Q: What is the target, and where is its binding site?

A: It is a bacterial protein with a lipocalin-like domain. The site spans several strands and their neighboring loops, mixing nonpolar side chains with polar and charged ones.

Q: Here is the target sequence: MKWILALMAVSALTASAADISGNWKATAEGPNGAMERTFVFKVEGNKVTGESNSSMMGKSTISDGKVEGDTVTFTLNGKFGDQEVKLNYKGKINGNEIKFSSEMAGGGGGGAPIEWTAKKQ

And here is the starting minibinder: MSERERERAEFYEIENIIAFLLGPLGLKGEVYFSPNFILLRIRPKDSDDYVELEAYNRSEFLKQFQRFIRDYRRYKRKGLKPNFSFRFRAERA

This is the structural model for those sequences.
Amino acid sequence: MKWILALMAVSALTASAADISGNWKATAEGPNGAMERTFVFKVEGNKVTGESNSSMMGKSTISDGKVEGDTVTFTLNGKFGDQEVKLNYKGKINGNEIKFSSEMAGGGGGGAPIEWTAKKQ
Amino acid sequence: MSERERERAEFYEIENIIAFLLGPLGLKGEVYFSPNFILLRIRPKDSDDYVELEAYNRSEFLKQFQRFIRDYRRYKRKGLKPNFSFRFRAERA
Repeated sequence: MKWILALMAVSALTASAADISGNWKATAEGPNGAMERTFVFKVEGNKVTGESNSSMMGKSTISDGKVEGDTVTFTLNGKFGDQEVKLNYKGKINGNEIKFSSEMAGGGGGGAPIEWTAKKQ
Repeated sequence: MSERERERAEFYEIENIIAFLLGPLGLKGEVYFSPNFILLRIRPKDSDDYVELEAYNRSEFLKQFQRFIRDYRRYKRKGLKPNFSFRFRAERA
């Protein structure tokens, strides 16, 4: 009697993060009307990369993006004229909707956080 | 929503960015809208003087603001105090 080769099972990774990959359209209400911004997210494990576009600032890139459970956080790196600006985003994921809050990174004088509702396209 | 309405709406986020950029320079900014132009009043925190940037659209506004920041930083590095001359033109919506 001969036993030939036992298969070794590799433990599956446990995913704890929602997969928000894809195209999203976000709106926010301000004192002068609604603002619009788009996002393209790519999730790899719990890390989020991608980009965003708005008519005001054009293309912005995502850094330090991460999803943990139903929470996503990232920094948005953009420009205002020739000035570099960074915005911190924190979101709560609910299916095809994310409620974001955004504010200037680094503190020191921005206004109140801006509240966004993003919907998957 | 019209392009004018969209431009006006976007200034909520712009005001936060302006405050963030002006703060380290010891400056405050106030934005005023009218149907025909955008006015930014920039004031030193320690003075009653101010300068106003007047623009008819978002693109012109960004160019003027960028020029102001660049020139103001240059003046500060040289130890100069900018002279403020003003023309004020504002209407409330």

How do they meet?

A: Binder helix 1 runs across the site, from target N32 past R37 to M104, while helix 2 lies against target M56 and the stretch from F80 to Q83. Every structure and binding outcome here is a prediction, untested by experiment.

Q: The starting design is the current lead. What does E10Y do in the first round?

A: It ranks worse. Binder E10 hydrogen-bonds to target S55 and rests against M56. With tyrosine there is no reliable pose, so a poor fit for the ring is only a guess.

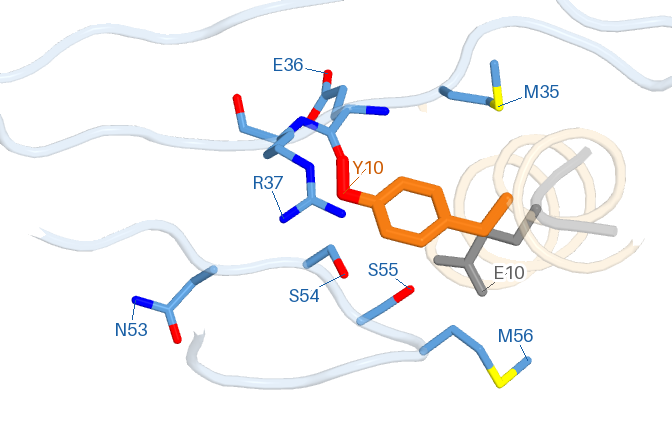
Binder edit E10Y near target S55 and M56, with the old side chain gray, the new one orange and target residues blue. Here and below, any dashes link polar atoms that lie close in one sampled model; some don't hold up in repeat predictions, and the text doesn't count them.

Q: What about R8K/I18T, both in helix 1?

A: Predicted affinity falls sharply. Binder R8 lies against target N32, and I18 against F80. The variant cannot be placed confidently. Threonine offers an aromatic ring less nonpolar surface, but either edit could be responsible.

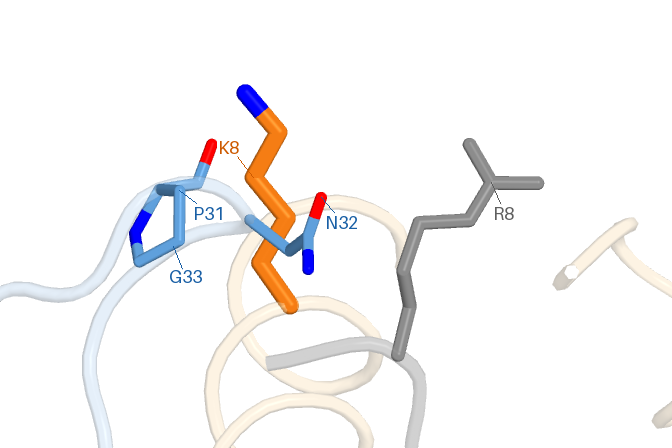
R8K near target P31, N32 and G33, with the variant laid onto the earlier pose.

Q: And Y12P/N16M, on the same helix?

A: The pair is predicted to boost binding and becomes the current lead. Binder P12 keeps tyrosine's contacts with target M35 and I114 but loses G30 and P31. Where N16 only grazes the target, M16 settles against L87, E103, M104, G109 and I114. A flexible, nonpolar chain plausibly suits that largely greasy patch, though the edits share the credit.

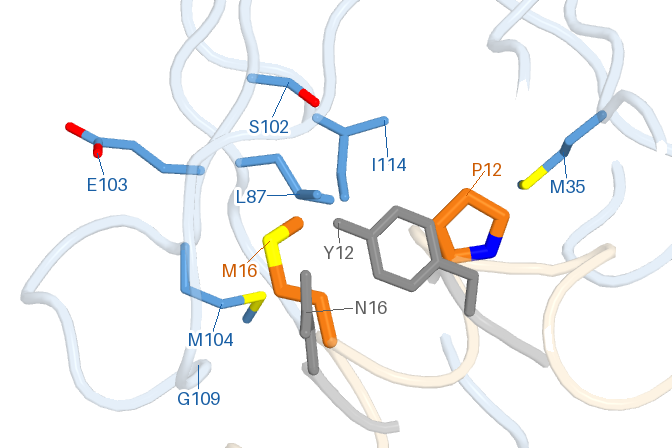
Y12P/N16M with target M35, L87, M104 and I114.

Q: How does I38G/L62V fare?

A: It is far less likely to bind, by the model, and has no dependable pose. Binder I38, in strand 2, hardly reaches target M56, while L62, in helix 2, covers F80 and G81. Glycine might loosen the strand, or valine might be too short.

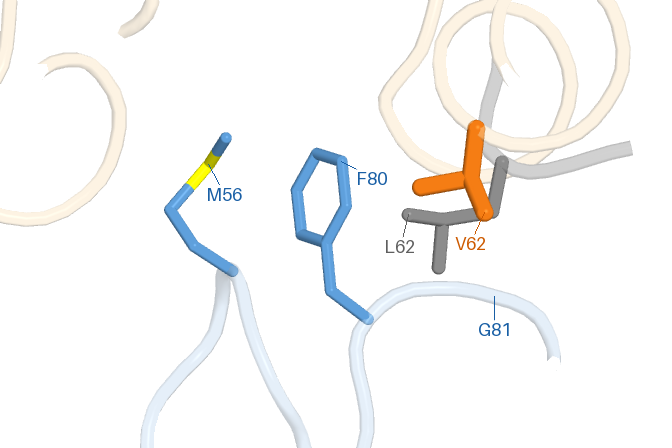
L62V near target M56, F80 and G81.

Q: What happens with M16E?

A: It is computed to be strongly unfavorable, and the pose becomes uncertain. Glutamate would put a charge where binder M16 meets target L87, M104 and I114, close to the acidic E103. This suggests the position needs nonpolar character.

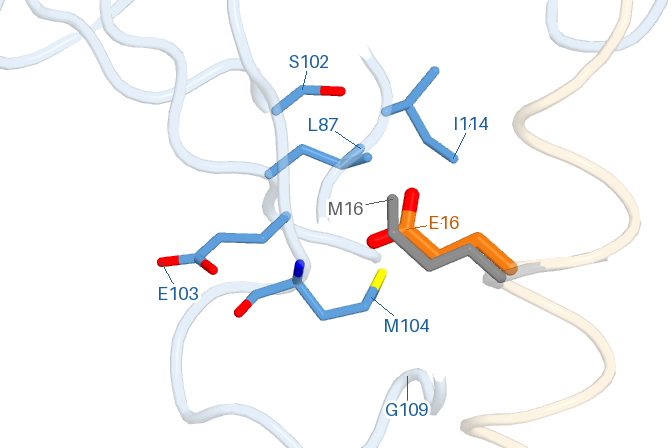
M16E near target L87, E103, M104 and I114, with the variant laid onto the earlier pose.

Q: What does I38V/R58Y do?

A: It ranks about the same, so the current lead stays. Binder V38 has no consistent target contact. In helix 2, Y58 retains arginine's packing and hydrogen bond to the backbone of target M56, losing the bond to S55. Positive charge seems dispensable here.

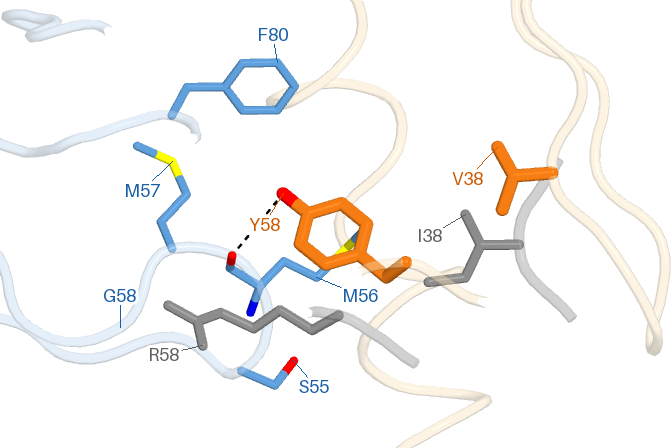
I38V/R58Y with target S55, M56 and M57.

Q: And E10T/E13W?

A: Predicted affinity drops steeply, with no trustworthy pose. Binder E10 only skims the target in the current lead, but E13 forms a salt bridge with target R37 and a hydrogen bond with Y89, amid M35, L87 and W116. Tryptophan is bulky and uncharged, making it the likelier, though unproven, cause.

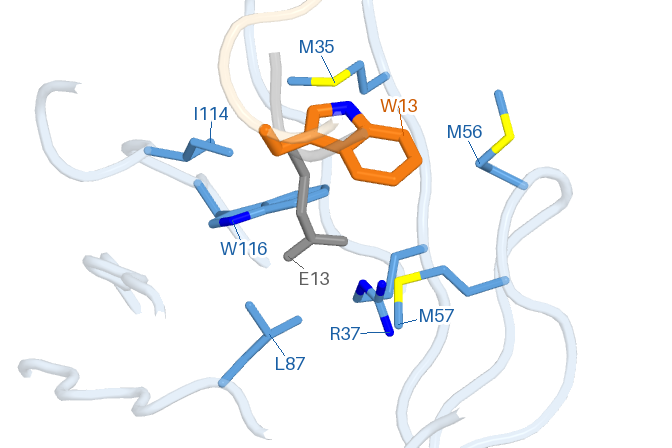
E13W among target M35, R37, L87 and W116.

Q: What comes of F65L, in helix 2?

A: It ranks much worse. Binder F65 presses against target F80, which leucine scarcely reaches. Binder I18 and F61 also lose F80, and Q66 loses its bond to the backbone of target D82. Despite new contacts along helix 1, the ring appears necessary to hold this cluster together.

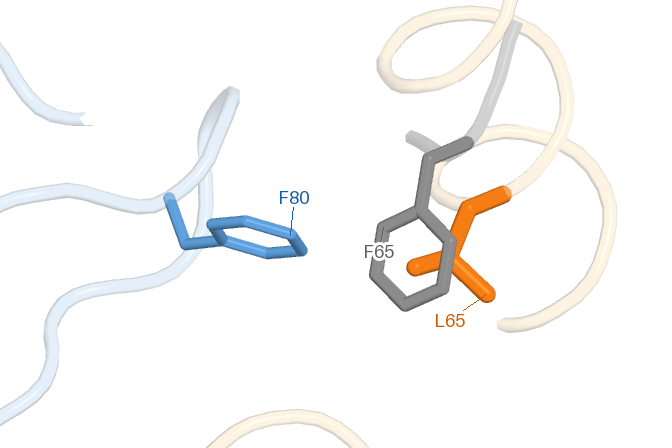
F65L beside target F80.

Q: How about E13K/L62H?

A: The pair is predicted to diminish binding greatly, and no clear pose emerges. Lysine swaps the binder's negative partner for target R37 for a like charge, while histidine brings polarity next to target F80. Either could hurt.

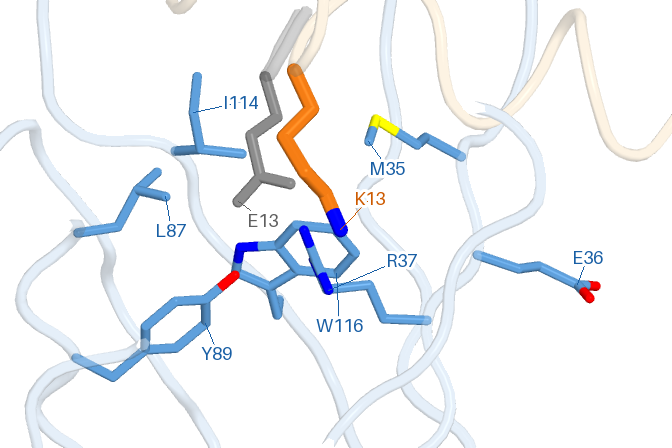
E13K near target R37, Y89 and W116, with the variant laid onto the earlier pose.

Q: What does R58L/L62I give?

A: It ranks worse. Binder L58 still touches target M56, but its side chain cannot hydrogen-bond to the backbone of S55 and M56. Binder I62 keeps target F80 and loses G81, and F61 comes off F80. Lost bonds and altered shape may both contribute.

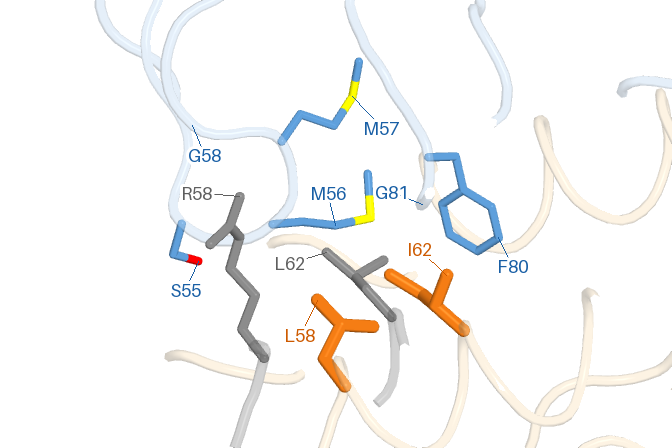
R58L/L62I with target S55, M56, F80 and G81.

Q: And F65M/Q66K?

A: By the model, this variant is much less likely to bind, and its placement is unreliable. The binder's ring against target F80 is gone, as is the glutamine that bonds to the backbone of D82. Losing the ring echoes F65L, but lysine's part cannot be separated.

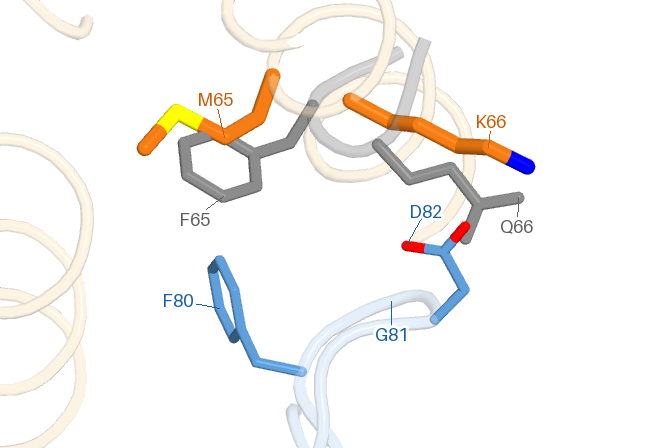
F65M/Q66K near target F80, G81 and D82.

Q: What is the result for E13R?

A: Predicted affinity falls a long way, leaving no credible pose. This lone edit reverses the binder's charge opposite target R37, so repulsion probably replaces the salt bridge.

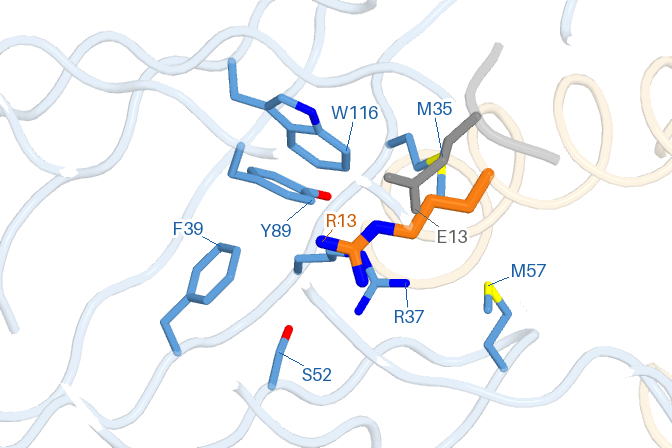
E13R near target M35, R37 and Y89, with the variant laid onto the earlier pose.

Q: What about Q66S?

A: It is computed to be favorable and joins the current lead. Binder S66 keeps glutamine's packing and hydrogen bond to the backbone of target D82, and adds a bond to the D82 side chain. A short hydroxyl donor seems well matched to this acidic loop.

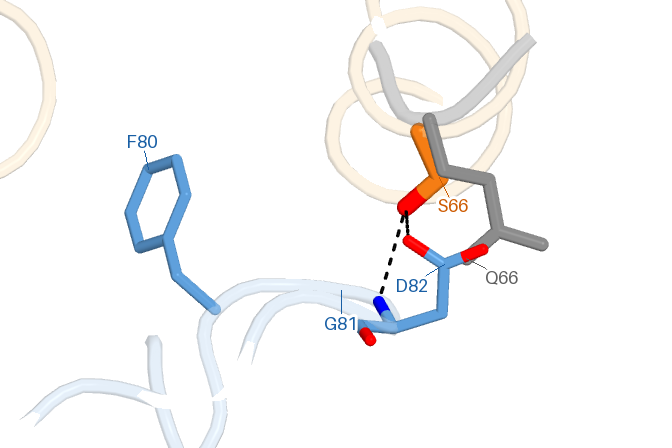
Q66S with target F80, G81 and D82.

Q: How does E10Y fare on this background?

A: Predicted affinity is essentially unchanged, and the edit is not kept. Binder E10 now touches target P31 instead of bonding to S55, and Y10 touches G30. Unlike in the first round, there is no hydrogen bond to lose, which may explain the difference.

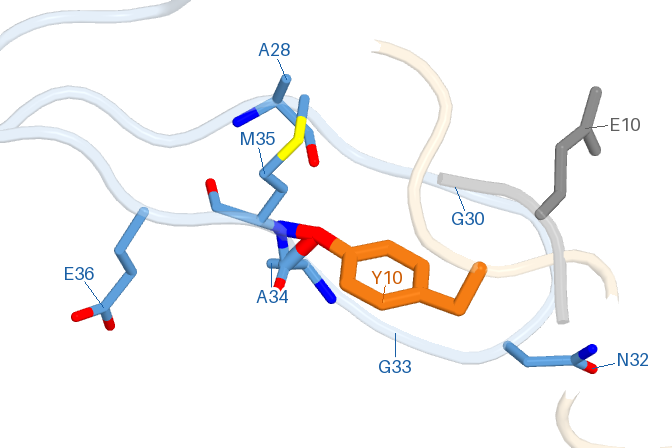
E10Y near target G30, N32 and M35.

Q: And V31I, in binder strand 1?

A: Predicted affinity rises, and I31 enters the current lead. Neither side chain steadily touches the target, so direct contacts don't explain it. Helix 1 may be shifting: binder R8, P12 and E13 gain target N32, P31 and I114, respectively. E13 loses M35, Y89 and W116 but keeps its salt bridge.

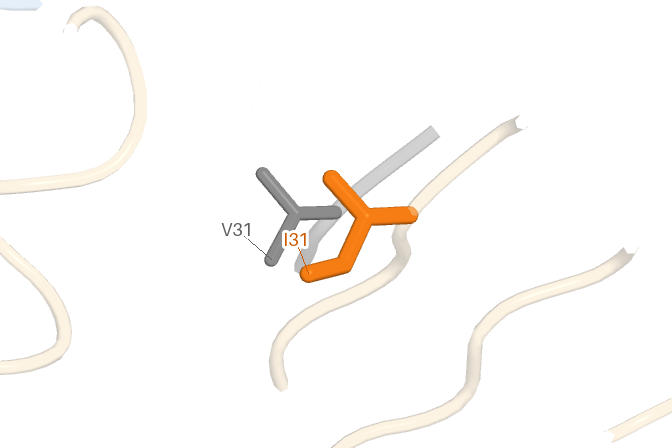
V31I, with no target residue close enough to be drawn.

Q: What does R8M do?

A: It ranks about level, so arginine stays. Binder M8 gives up the side-chain hydrogen bond and packing with target N32, but the bond from its own backbone survives. The side chain apparently matters little.

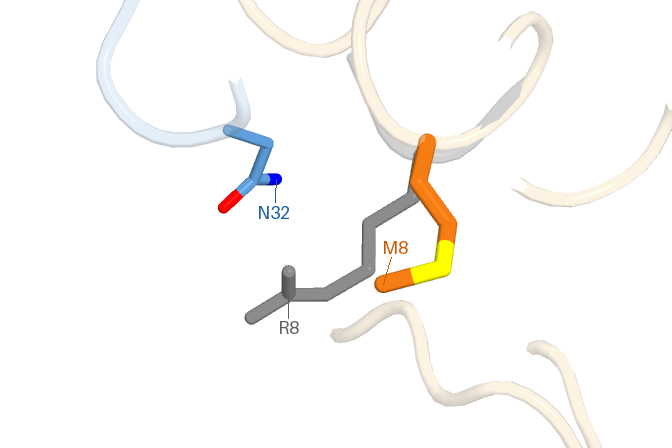
R8M beside target N32.

Q: What happens with A19G/L62I?

A: The pair is computed to be highly unfavorable. Binder A19 sits against target G109, which glycine only brushes, and I62 again keeps F80 but loses G81. Binder R8 and E10 also lose hydrogen bonds to target N32 and S55. Glycine may weaken helix 1, and isoleucine may fit less well than leucine, but neither is tested alone.

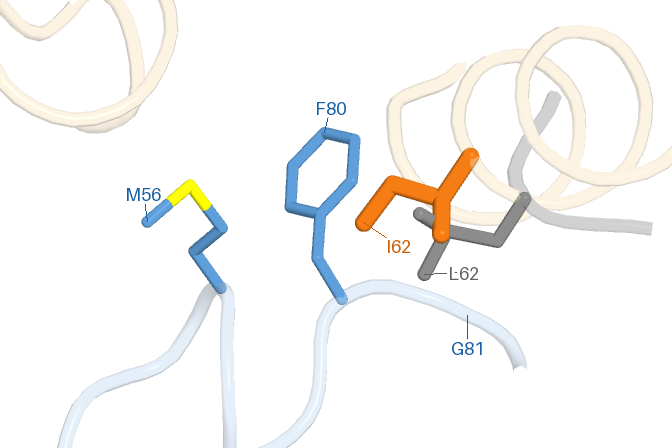
L62I near target M56, F80 and G81.

Q: And E13N/S66D?

A: It ranks far worse. Binder N13 hydrogen-bonds to target Y89 and S102 but forfeits the salt bridge with R37. Binder D66 keeps the bond to the backbone of target D82, loses the one to its side chain, and brings two negative charges close together. Both edits plausibly spoil the charge matching.

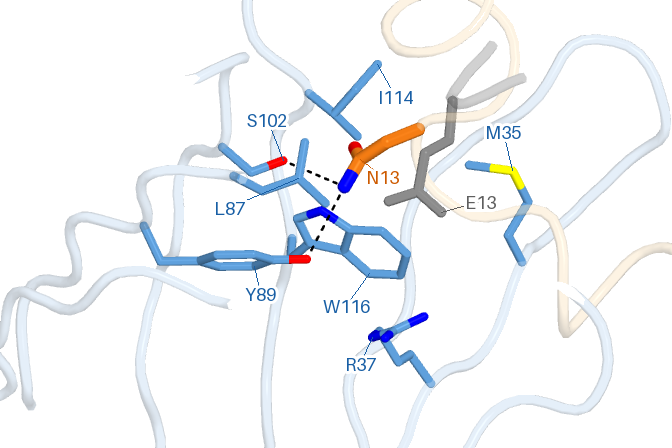
E13N among target R37, Y89, S102 and I114.

Q: What about F20H/I69V?

A: Predicted binding holds about steady, and neither edit is kept. In helix 1, binder H20 still lies on target M104, trading packing on G108 for hydrogen bonds to the backbone of G107 and G108. In helix 2, V69 touches target Q83 as isoleucine does. The exchanges may roughly balance.

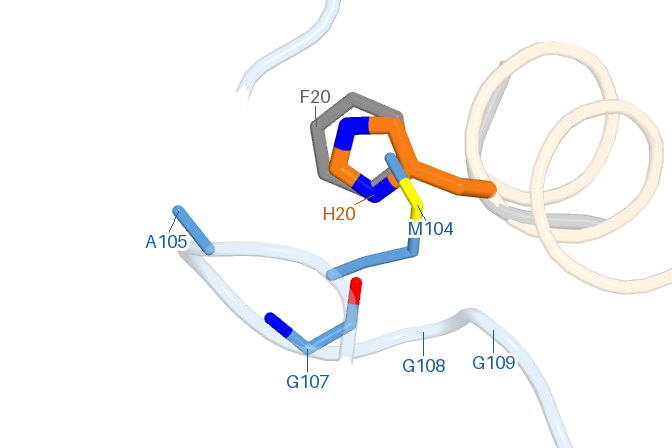
F20H with target M104, G107 and G108.

Q: Which design comes out best overall?

A: The one carrying Y12P/N16M/V31I/Q66S. It ranks far better than the start and has a confidently predicted interface. Its sequence is: MSERERERAEFPEIEMIIAFLLGPLGLKGEIYFSPNFILLRIRPKDSDDYVELEAYNRSEFLKQFSRFIRDYRRYKRKGLKPNFSFRFRAERA

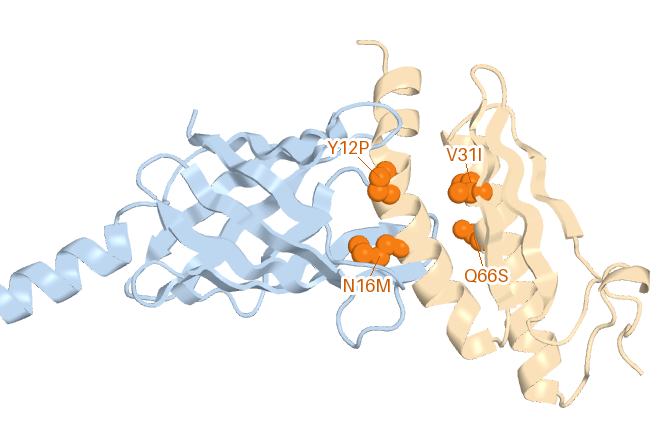
The final complex, with the target pale blue, the binder pale orange and side chains that differ from the start as orange spheres.

Q: So what does this target want from a binder?

A: On helix 1, the predictions favor glutamate at position 13, opposite target R37, and a nonpolar methionine at 16, against target M104 and I114, here accompanied by P12. On helix 2, they favor the aromatic F65 and the leucine at 62 around target F80, which binder I14, I17, I18 and F61 also surround. They also prefer a small hydrogen-bond donor at 66 for target D82, and seemingly a donor at 58 for the backbone of target M56. Away from the interface, isoleucine at 31 is predicted to help.

Binder positions 8, 20 and 69 look more tolerant, and 10 depends on context. The predictions argue against positive charge at 13, an acid at 16 and loss of the ring at 65. Less certainly, since the evidence comes from paired edits, they disfavor an acid at 66, threonine at 18, glycine at 19 or 38, and replacing L62.